# Reading a Toxin Surface Through a Nanobody's Loops

## The surface to be covered

The patch of target that this binder covers is a small stretch of β-strand with loops at its edges. Greasy side chains sit in the strands, while the loops bring polar and charged groups, several of them basic. The target is a colicin E3/pyocin S6 family cytotoxin from Paraburkholderia, and the chain shown may be only one domain of it. Colicins and pyocins are toxins that bacteria use against competing bacteria.

Target sequence: MATLNAGGNGGDGRQTNPSKADSPVWQGLNNAGKGIKTDGQLFYEWDYTHSDIEVYNKRGEHLGSMDPVTGQIYKPAVRGRTLNR

The binder is a nanobody, a single antibody domain that reaches its target mainly through three loops, CDR1, CDR2 and CDR3. Residues are numbered sequentially along each chain, not by an antibody scheme.

Starting nanobody: EVQLQASGGGLVQAGGSLRLSCAASGRTSSDYVMAWFRQAPGKEREFVTAILQNGVRFSYTDSVKGRFTISRDNAKNTVYLEMNSLKPEDTAVYYCATQNIYDVVRVGDPDAADYWGQGTQVTVSS

Modelled complex:
Amino acid sequence: MATLNAGGNGGDGRQTNPSKADSPVWQGLNNAGKGIKTDGQLFYEWDYTHSDIEVYNKRGEHLGSMDPVTGQIYKPAVRGRTLNR
Amino acid sequence: EVQLQASGGGLVQAGGSLRLSCAASGRTSSDYVMAWFRQAPGKEREFVTAILQNGVRFSYTDSVKGRFTISRDNAKNTVYLEMNSLKPEDTAVYYCATQNIYDVVRVGDPDAADYWGQGTQVTVSS
């Protein structure tokens, strides 16, 4: 791990993931209301279960999960998963 | 209409490096994924990595992690694939392709690409 393609828990999946407060990626994003963040193009939601970031397009369609340290999308989109805004 | 031109391939010794470029021209939007695929002789086209217009990168296929780096220069409408520590197994035709993020089916699925560039041959000798 350092970065794995799958799985982890409160720090084990790819190695220990930071909390939301300690994620440099999450902290660098702008607030978009209701705990959602944005960079002006995409929308981001923290996943407390996996300590990573769910990524959505402007239509709310899931694009994948992002590593909260590297900022890379490392898990594929989940079909039918949508952002509730 | 988008046209993609991949370049920078060539013959290199194992352990060497190459930098591929994919220049986009025509009517491009800011809402696309630019992806690299490769196809070795006798094999199916394989996803390598991708990058969004805002600079968000995708994870790399496992066989190239730590050796390849994707980046982009939006002023030049160009995406780069820097390939280091090349191995004979990296020998392939490398293709760049685009996908629209609003018509997203699956990044990395070659059937989901909107436009393809001509390939650039990378040959790594042992």

All structures and binding outcomes in these notes are computed predictions; none has been measured.

In the starting model, CDR2 lies along the target strand. The backbones of binder Arg57 and Ser59 both pair with the backbone of target Ile73. Binder Val56 rests on target Met66 and Ile73, and binder Phe58 also covers Ile73. Binder Asn54 hydrogen-bonds to target Asp39. In CDR3, binder Tyr102 lies against target Lys58 and Arg59. This design is the first incumbent, and each candidate is judged against the incumbent of its moment.

## CDR1 and CDR2 over the strand

The first candidate carries one change in CDR1, aspartate 31 to asparagine. Set against the incumbent, it is predicted to underperform. Neither Asp31 nor its replacement holds a steady contact with the target, so the contacts don't explain the loss. The change does remove a negative charge, which may matter near a target surface with several basic residues. The incumbent stays.

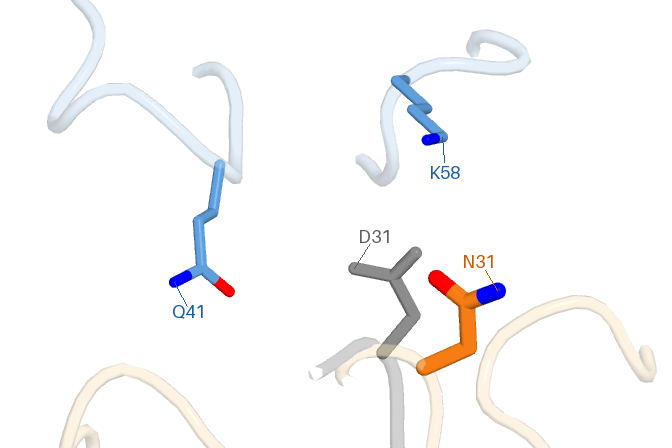
Aspartate 31 to asparagine, with the old side chain in gray, the new one in orange and target residues Gln41 and Lys58 in blue. The close-ups each come from a single predicted structure, whose polar contacts are dashed; the discussion ignores those that don't recur across predictions.

Next comes valine 56 to tryptophan, in CDR2. Once this change is in the sequence, predicted affinity is far lower. Val56 sits on target Met66 and Ile73; with tryptophan there, the model finds no placement it can trust. A likely reason is size, since tryptophan is much bulkier than valine. The incumbent stays.

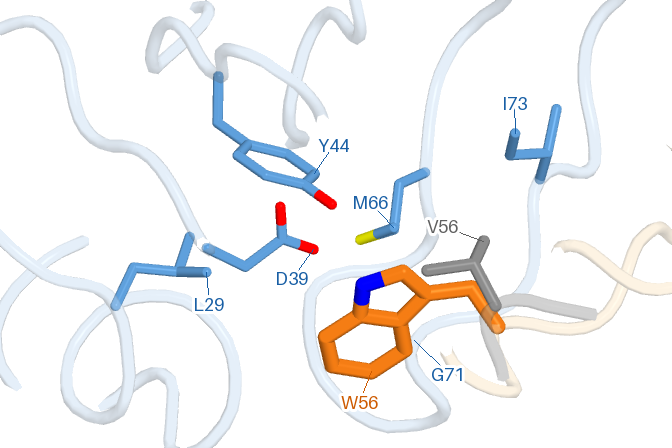
Valine 56 to tryptophan, laid onto the earlier design's pose, near target residues Met66 and Ile73.

The next candidate pairs asparagine 54 to serine in CDR2 with isoleucine 101 to serine in CDR3. Status of the pair: predicted affinity is about the same as the incumbent's. Ser54 loses the hydrogen bond to target Asp39 but lies against Gln41 and Leu42. At 101, a backbone hydrogen bond to target Asn57 disappears. Perhaps neither lost bond counts for much, though one change could be masking the other. The incumbent is kept.

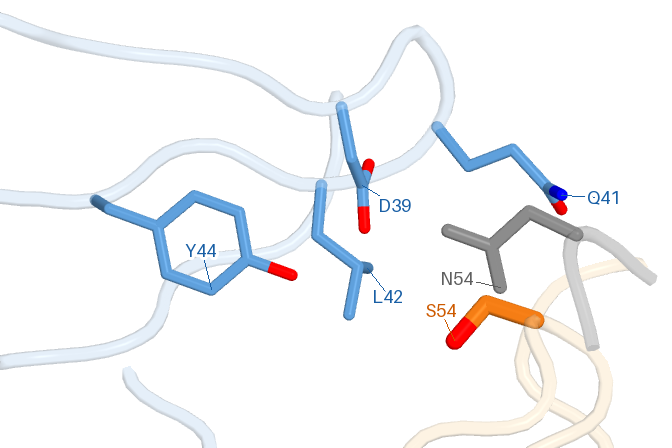
Asparagine 54 to serine, with target residues Asp39, Gln41 and Leu42.

Another pair follows: aspartate 31 to asparagine again, now with arginine 57 to asparagine. Against the incumbent, this candidate is predicted to do far worse. Arg57 pairs with target Ile73 through its backbone, and in the new model neither changed residue has a reliable position. Asparagine is shorter than arginine and uncharged, which may be part of the cause. The change at 31 was predicted to be harmful alone, but the pair doesn't show how the larger loss divides. The incumbent stays.

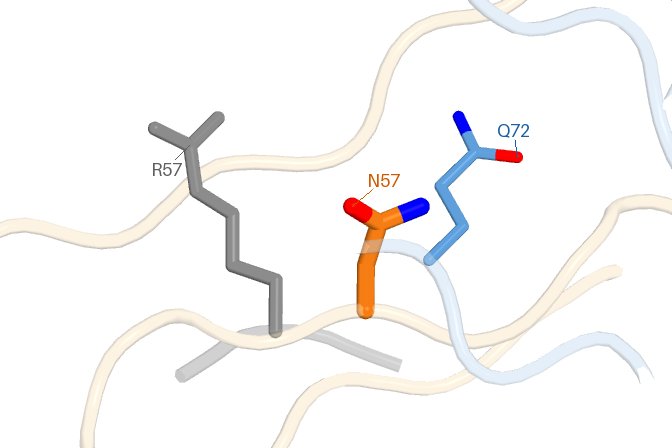
Arginine 57 to asparagine, beside target residue Gln72.

Leucine 52 to glutamine is a single change in CDR2. With it in the sequence, affinity is predicted to be far lower. Leu52 only grazes target Leu42, and the glutamine version gives no dependable pose. So thin a contact can't account for so large a loss. Leu52 may instead help the loop hold its shape, a job for which polar glutamine would be less suited. The incumbent stays.

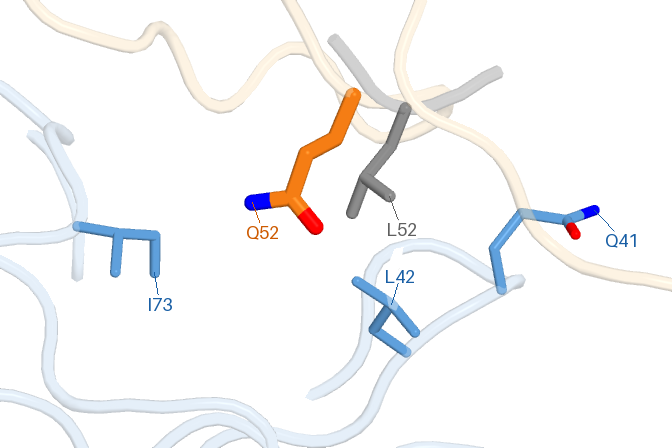
Leucine 52 to glutamine, near target residues Gln41, Leu42 and Ile73.

## CDR2 and CDR3 side by side

This candidate joins serine 59 to asparagine in CDR2 with tyrosine 102 to arginine in CDR3. Status of the pair: predicted affinity is much diminished versus the incumbent. Position 59 keeps its backbone pairing with target Ile73 and its packing on Tyr74. At 102, the backbone hydrogen bond to target Arg59 is gone, and the new arginine sits close to that same residue. Repulsion between like charges is a plausible reason, though the pair alone can't assign blame. The incumbent stays.

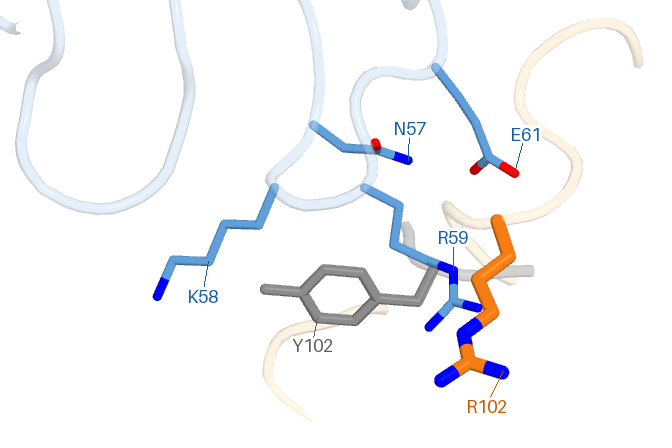
Tyrosine 102 to arginine, with target residues Lys58 and Arg59.

Leucine 52 to proline is now combined with aspartate 103 to glutamate in CDR3. The candidate is predicted to fall far short of the incumbent. Leu52 had only its slight touch on target Leu42, and Asp103 had no steady contact; the new model places neither replacement convincingly. Proline restricts the backbone, which could disturb CDR2, but the two changes aren't separated here. The incumbent stays.

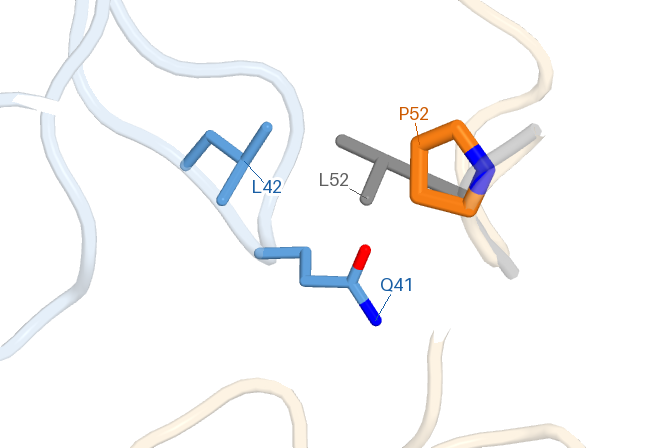
Leucine 52 to proline, laid onto the earlier design's pose, near target residues Gln41 and Leu42.

The next change is arginine 57 to aspartate. Once it is made, predicted affinity is lower. Yet the contacts look richer: the backbone pairing with target Ile73 survives, and Asp57 adds a hydrogen bond to Gln72 and packs on it. The contacts therefore don't explain the result. The swap of a positive charge for a negative one may carry a cost that they don't show. The incumbent stays.

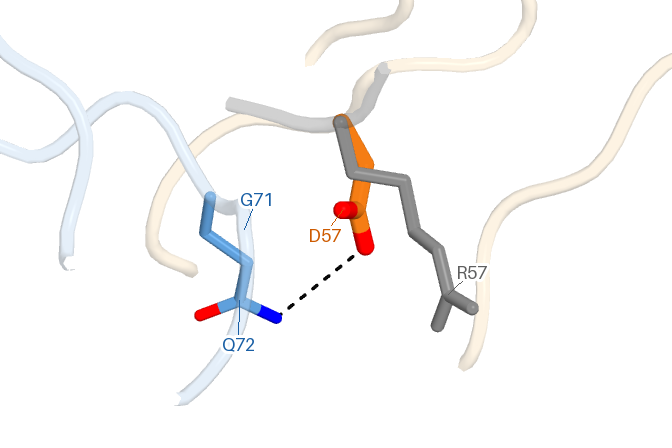
Arginine 57 to aspartate, with target residues Gly71 and Gln72.

Serine 59 to asparagine now appears alone. Status of the change: predicted affinity is improved over the incumbent. The backbone pairing with target Ile73 holds. Packing on Tyr74 gives way to a hydrogen bond with Gln72, and binder Arg57 now packs on Gln72 too. Asparagine's longer, polar side chain probably suits this polar neighbor. The result also makes Arg102 the likelier source of the earlier pair's failure. Asn59 is carried forward in the new incumbent.

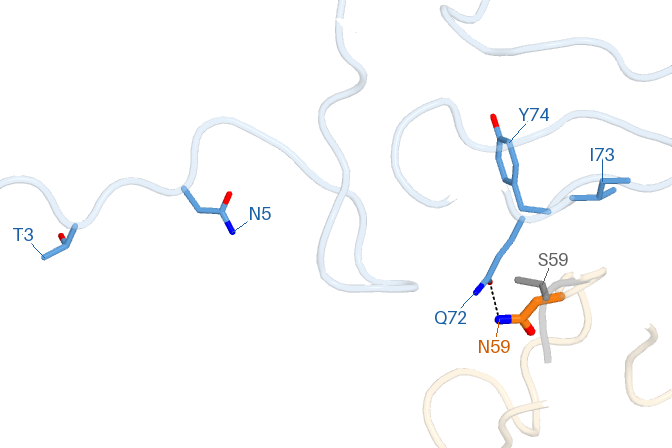
Serine 59 to asparagine, with target residues Gln72, Ile73 and Tyr74.

The next candidate changes asparagine 54 to lysine and tyrosine 102 to asparagine. Compared with the incumbent, it is predicted to perform better. Lys54 trades a hydrogen bond to target Asp39 itself for one to that residue's backbone. Asn102 gives up Tyr102's packing on Asn57 and Arg59, but its side chain hydrogen-bonds to the backbone of Lys58, and its own backbone still bonds to Arg59. Binder Asp31 also gains a hydrogen bond to Gln41, and binder Tyr60 packs on Ile73. A small polar group seems to fit well at 102, but credit remains shared for now. Both changes join Asn59 in the new incumbent.

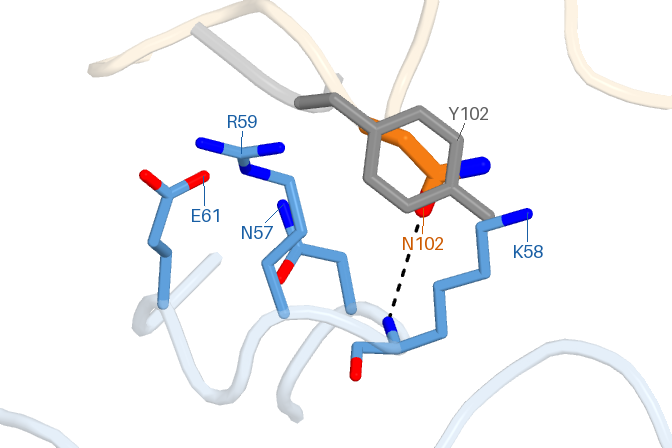
Tyrosine 102 to asparagine, with target residues Asn57, Lys58 and Arg59.

## The far end of CDR3

Arginine 106 to tryptophan tests another part of CDR3. With this change, affinity is predicted to be lower. Arg106 packs on target Pro76 and hydrogen-bonds to the backbone of Ala77; Trp106 packs on Arg79 instead. Elsewhere, Lys54 gains a salt bridge with target Asp39, while Asn59 loses its hydrogen bond to Gln72 and Val56 its packing on Met66. Tryptophan can't replace arginine's charge or most of its hydrogen bonding, which may explain the drop. The incumbent stays.

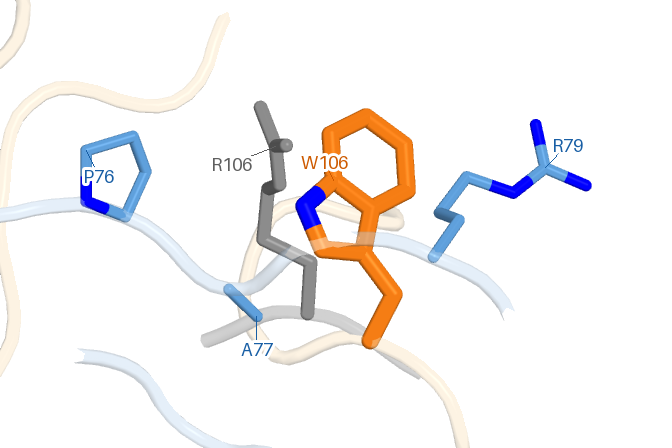
Arginine 106 to tryptophan, with target residues Pro76, Ala77 and Arg79.

## Back to the center

Two CDR2 changes come together: leucine 52 to isoleucine and phenylalanine 58 to glutamate. Status of the pair: predicted affinity is severely diminished versus the incumbent. Phe58 packs on target Ile73, whereas Leu52 makes only light contact with Gln41 and Leu42. The model can't settle on a pose for the pair. Putting a charged glutamate against greasy Ile73 is a probable problem, but isoleucine's share is unknown. The incumbent stays.

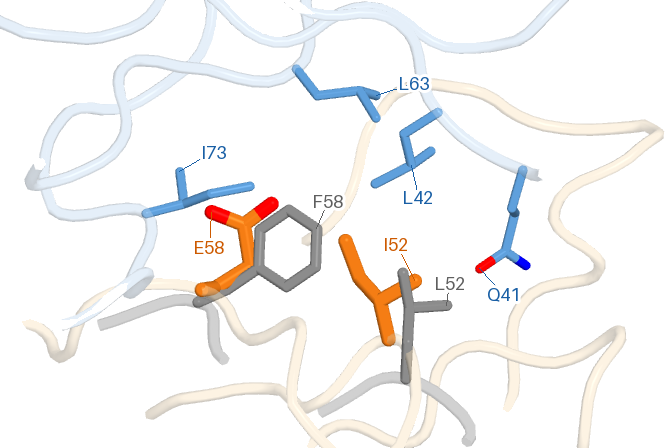
Leucine 52 to isoleucine and phenylalanine 58 to glutamate, laid onto the earlier design's pose, near target residues Leu42 and Ile73.

Position 59 returns with asparagine 59 to tyrosine. The candidate is predicted to underperform the incumbent by a wide margin. Asn59 bonds to target Gln72 and pairs with the Ile73 backbone; for Tyr59 there is no pose worth trusting. The ring may simply be too large for this spot. The incumbent stays.

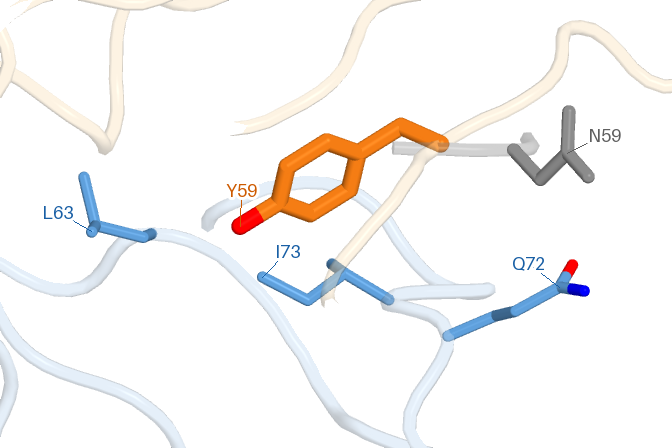
Asparagine 59 to tyrosine, laid onto the earlier design's pose, near target residues Gln72 and Ile73.

Two earlier changes are now reversed together: lysine 54 to asparagine and asparagine 59 to serine. With both in place, predicted affinity is about unchanged. Asn54 again bonds to target Asp39, and Ser59 packs on Gln72 while keeping its pairing with Ile73. Binder Asp31 forms a salt bridge with target Lys58, as Asn102 loses its packing there.

This candidate is the starting design plus Asn102 alone, and it is predicted to match the incumbent. Asn102 therefore seems able to supply most of the gain made so far, with Lys54 and Asn59 adding little once it is present. The incumbent is kept.

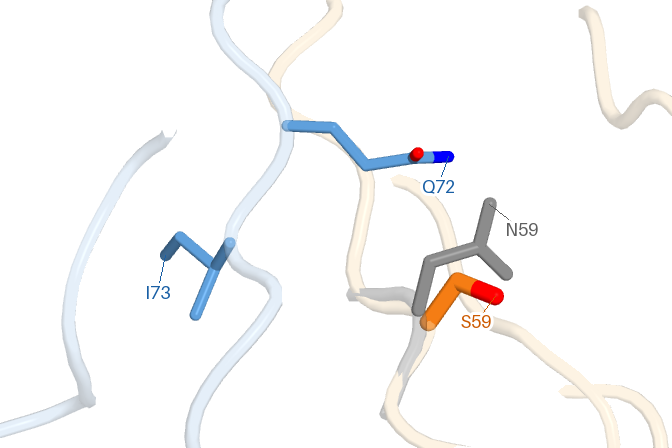
Asparagine 59 to serine, with target residues Gln72 and Ile73.

Leucine 52 to lysine is a single change. Status of the change: predicted affinity is far below the incumbent's. Leu52's faint contacts with target Gln41 and Leu42 again give little explanation, and the lysine version has no believable pose. A charged side chain may be poorly tolerated here, as polar glutamine was. The incumbent stays.

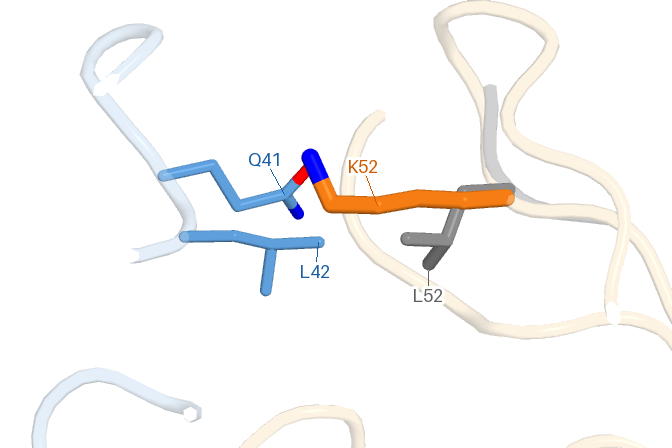
Leucine 52 to lysine, laid onto the earlier design's pose, near target residues Gln41 and Leu42.

Asparagine 102 to arginine takes up position 102 again. Beside the incumbent, this candidate is predicted to be far weaker. Asn102 bonds to the backbone of target Lys58 and, through its own backbone, to Arg59; with arginine, no secure pose emerges. Adding positive charge beside two basic residues is the likely fault, in line with the earlier arginine at this position. The incumbent stays.

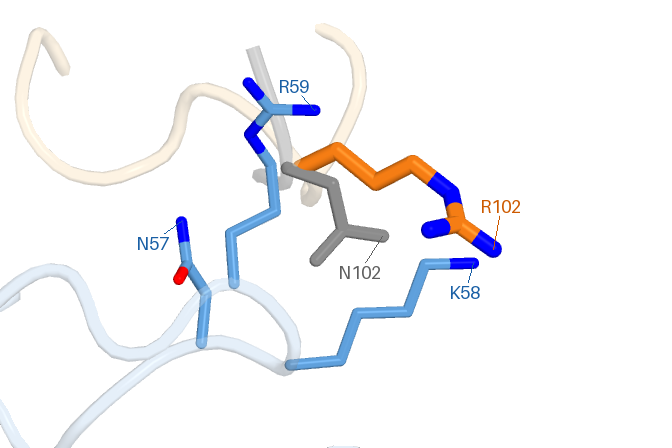
Asparagine 102 to arginine, laid onto the earlier design's pose, near target residues Asn57, Lys58 and Arg59.

The overall best is thus the design with Lys54, Asn59 and Asn102, predicted to bind far better than the starting nanobody.

Best design: EVQLQASGGGLVQAGGSLRLSCAASGRTSSDYVMAWFRQAPGKEREFVTAILQKGVRFNYTDSVKGRFTISRDNAKNTVYLEMNSLKPEDTAVYYCATQNINDVVRVGDPDAADYWGQGTQVTVSS

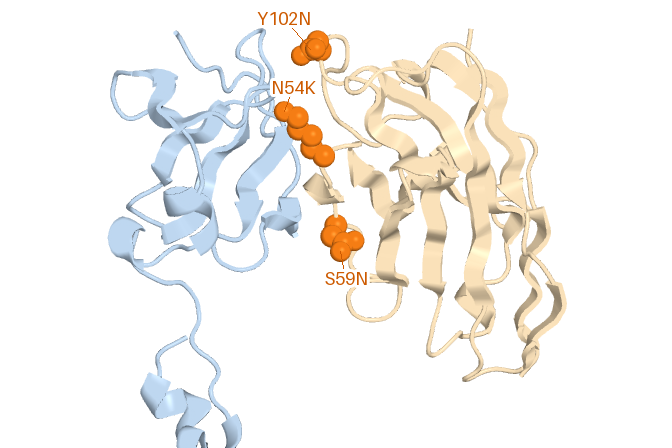
The whole complex, with the target in pale blue, the binder in pale orange and the side chains that differ from the start as orange spheres.

## What this target wants from a binder

The predictions favor a CDR2 that lies along the target strand, with its backbone paired to Ile73. Val56 and Phe58 supply greasy cover there. Tryptophan at 56 is predicted to be far too costly, and glutamate at 58 looks unwise, though it was tried only alongside another change. Leu52 is best left alone: glutamine and lysine each fail badly in the predictions, as do the pairs containing proline or isoleucine, even though this residue hardly meets the target.

At 59, the predictions favor a small polar side chain. Asparagine helps in the starting background, serine serves about as well once Asn102 is present, and tyrosine does not suit. Position 54 seems tolerant, with asparagine, serine and lysine all workable near Asp39. Arginine is favored at 57, since aspartate is predicted to be worse even with added contacts.

In CDR3, position 102 offers the clearest lesson. The predictions favor asparagine, which is small, polar and able to bond to the backbone of Lys58, and they disfavor arginine beside Lys58 and Arg59. Arg106 is worth keeping for its hold on Pro76 and Ala77, and Asp31 in CDR1 for its negative charge. Above all, the predictions warn against bulk or misplaced charge along the central strand, and against judging a change by its number of contacts alone.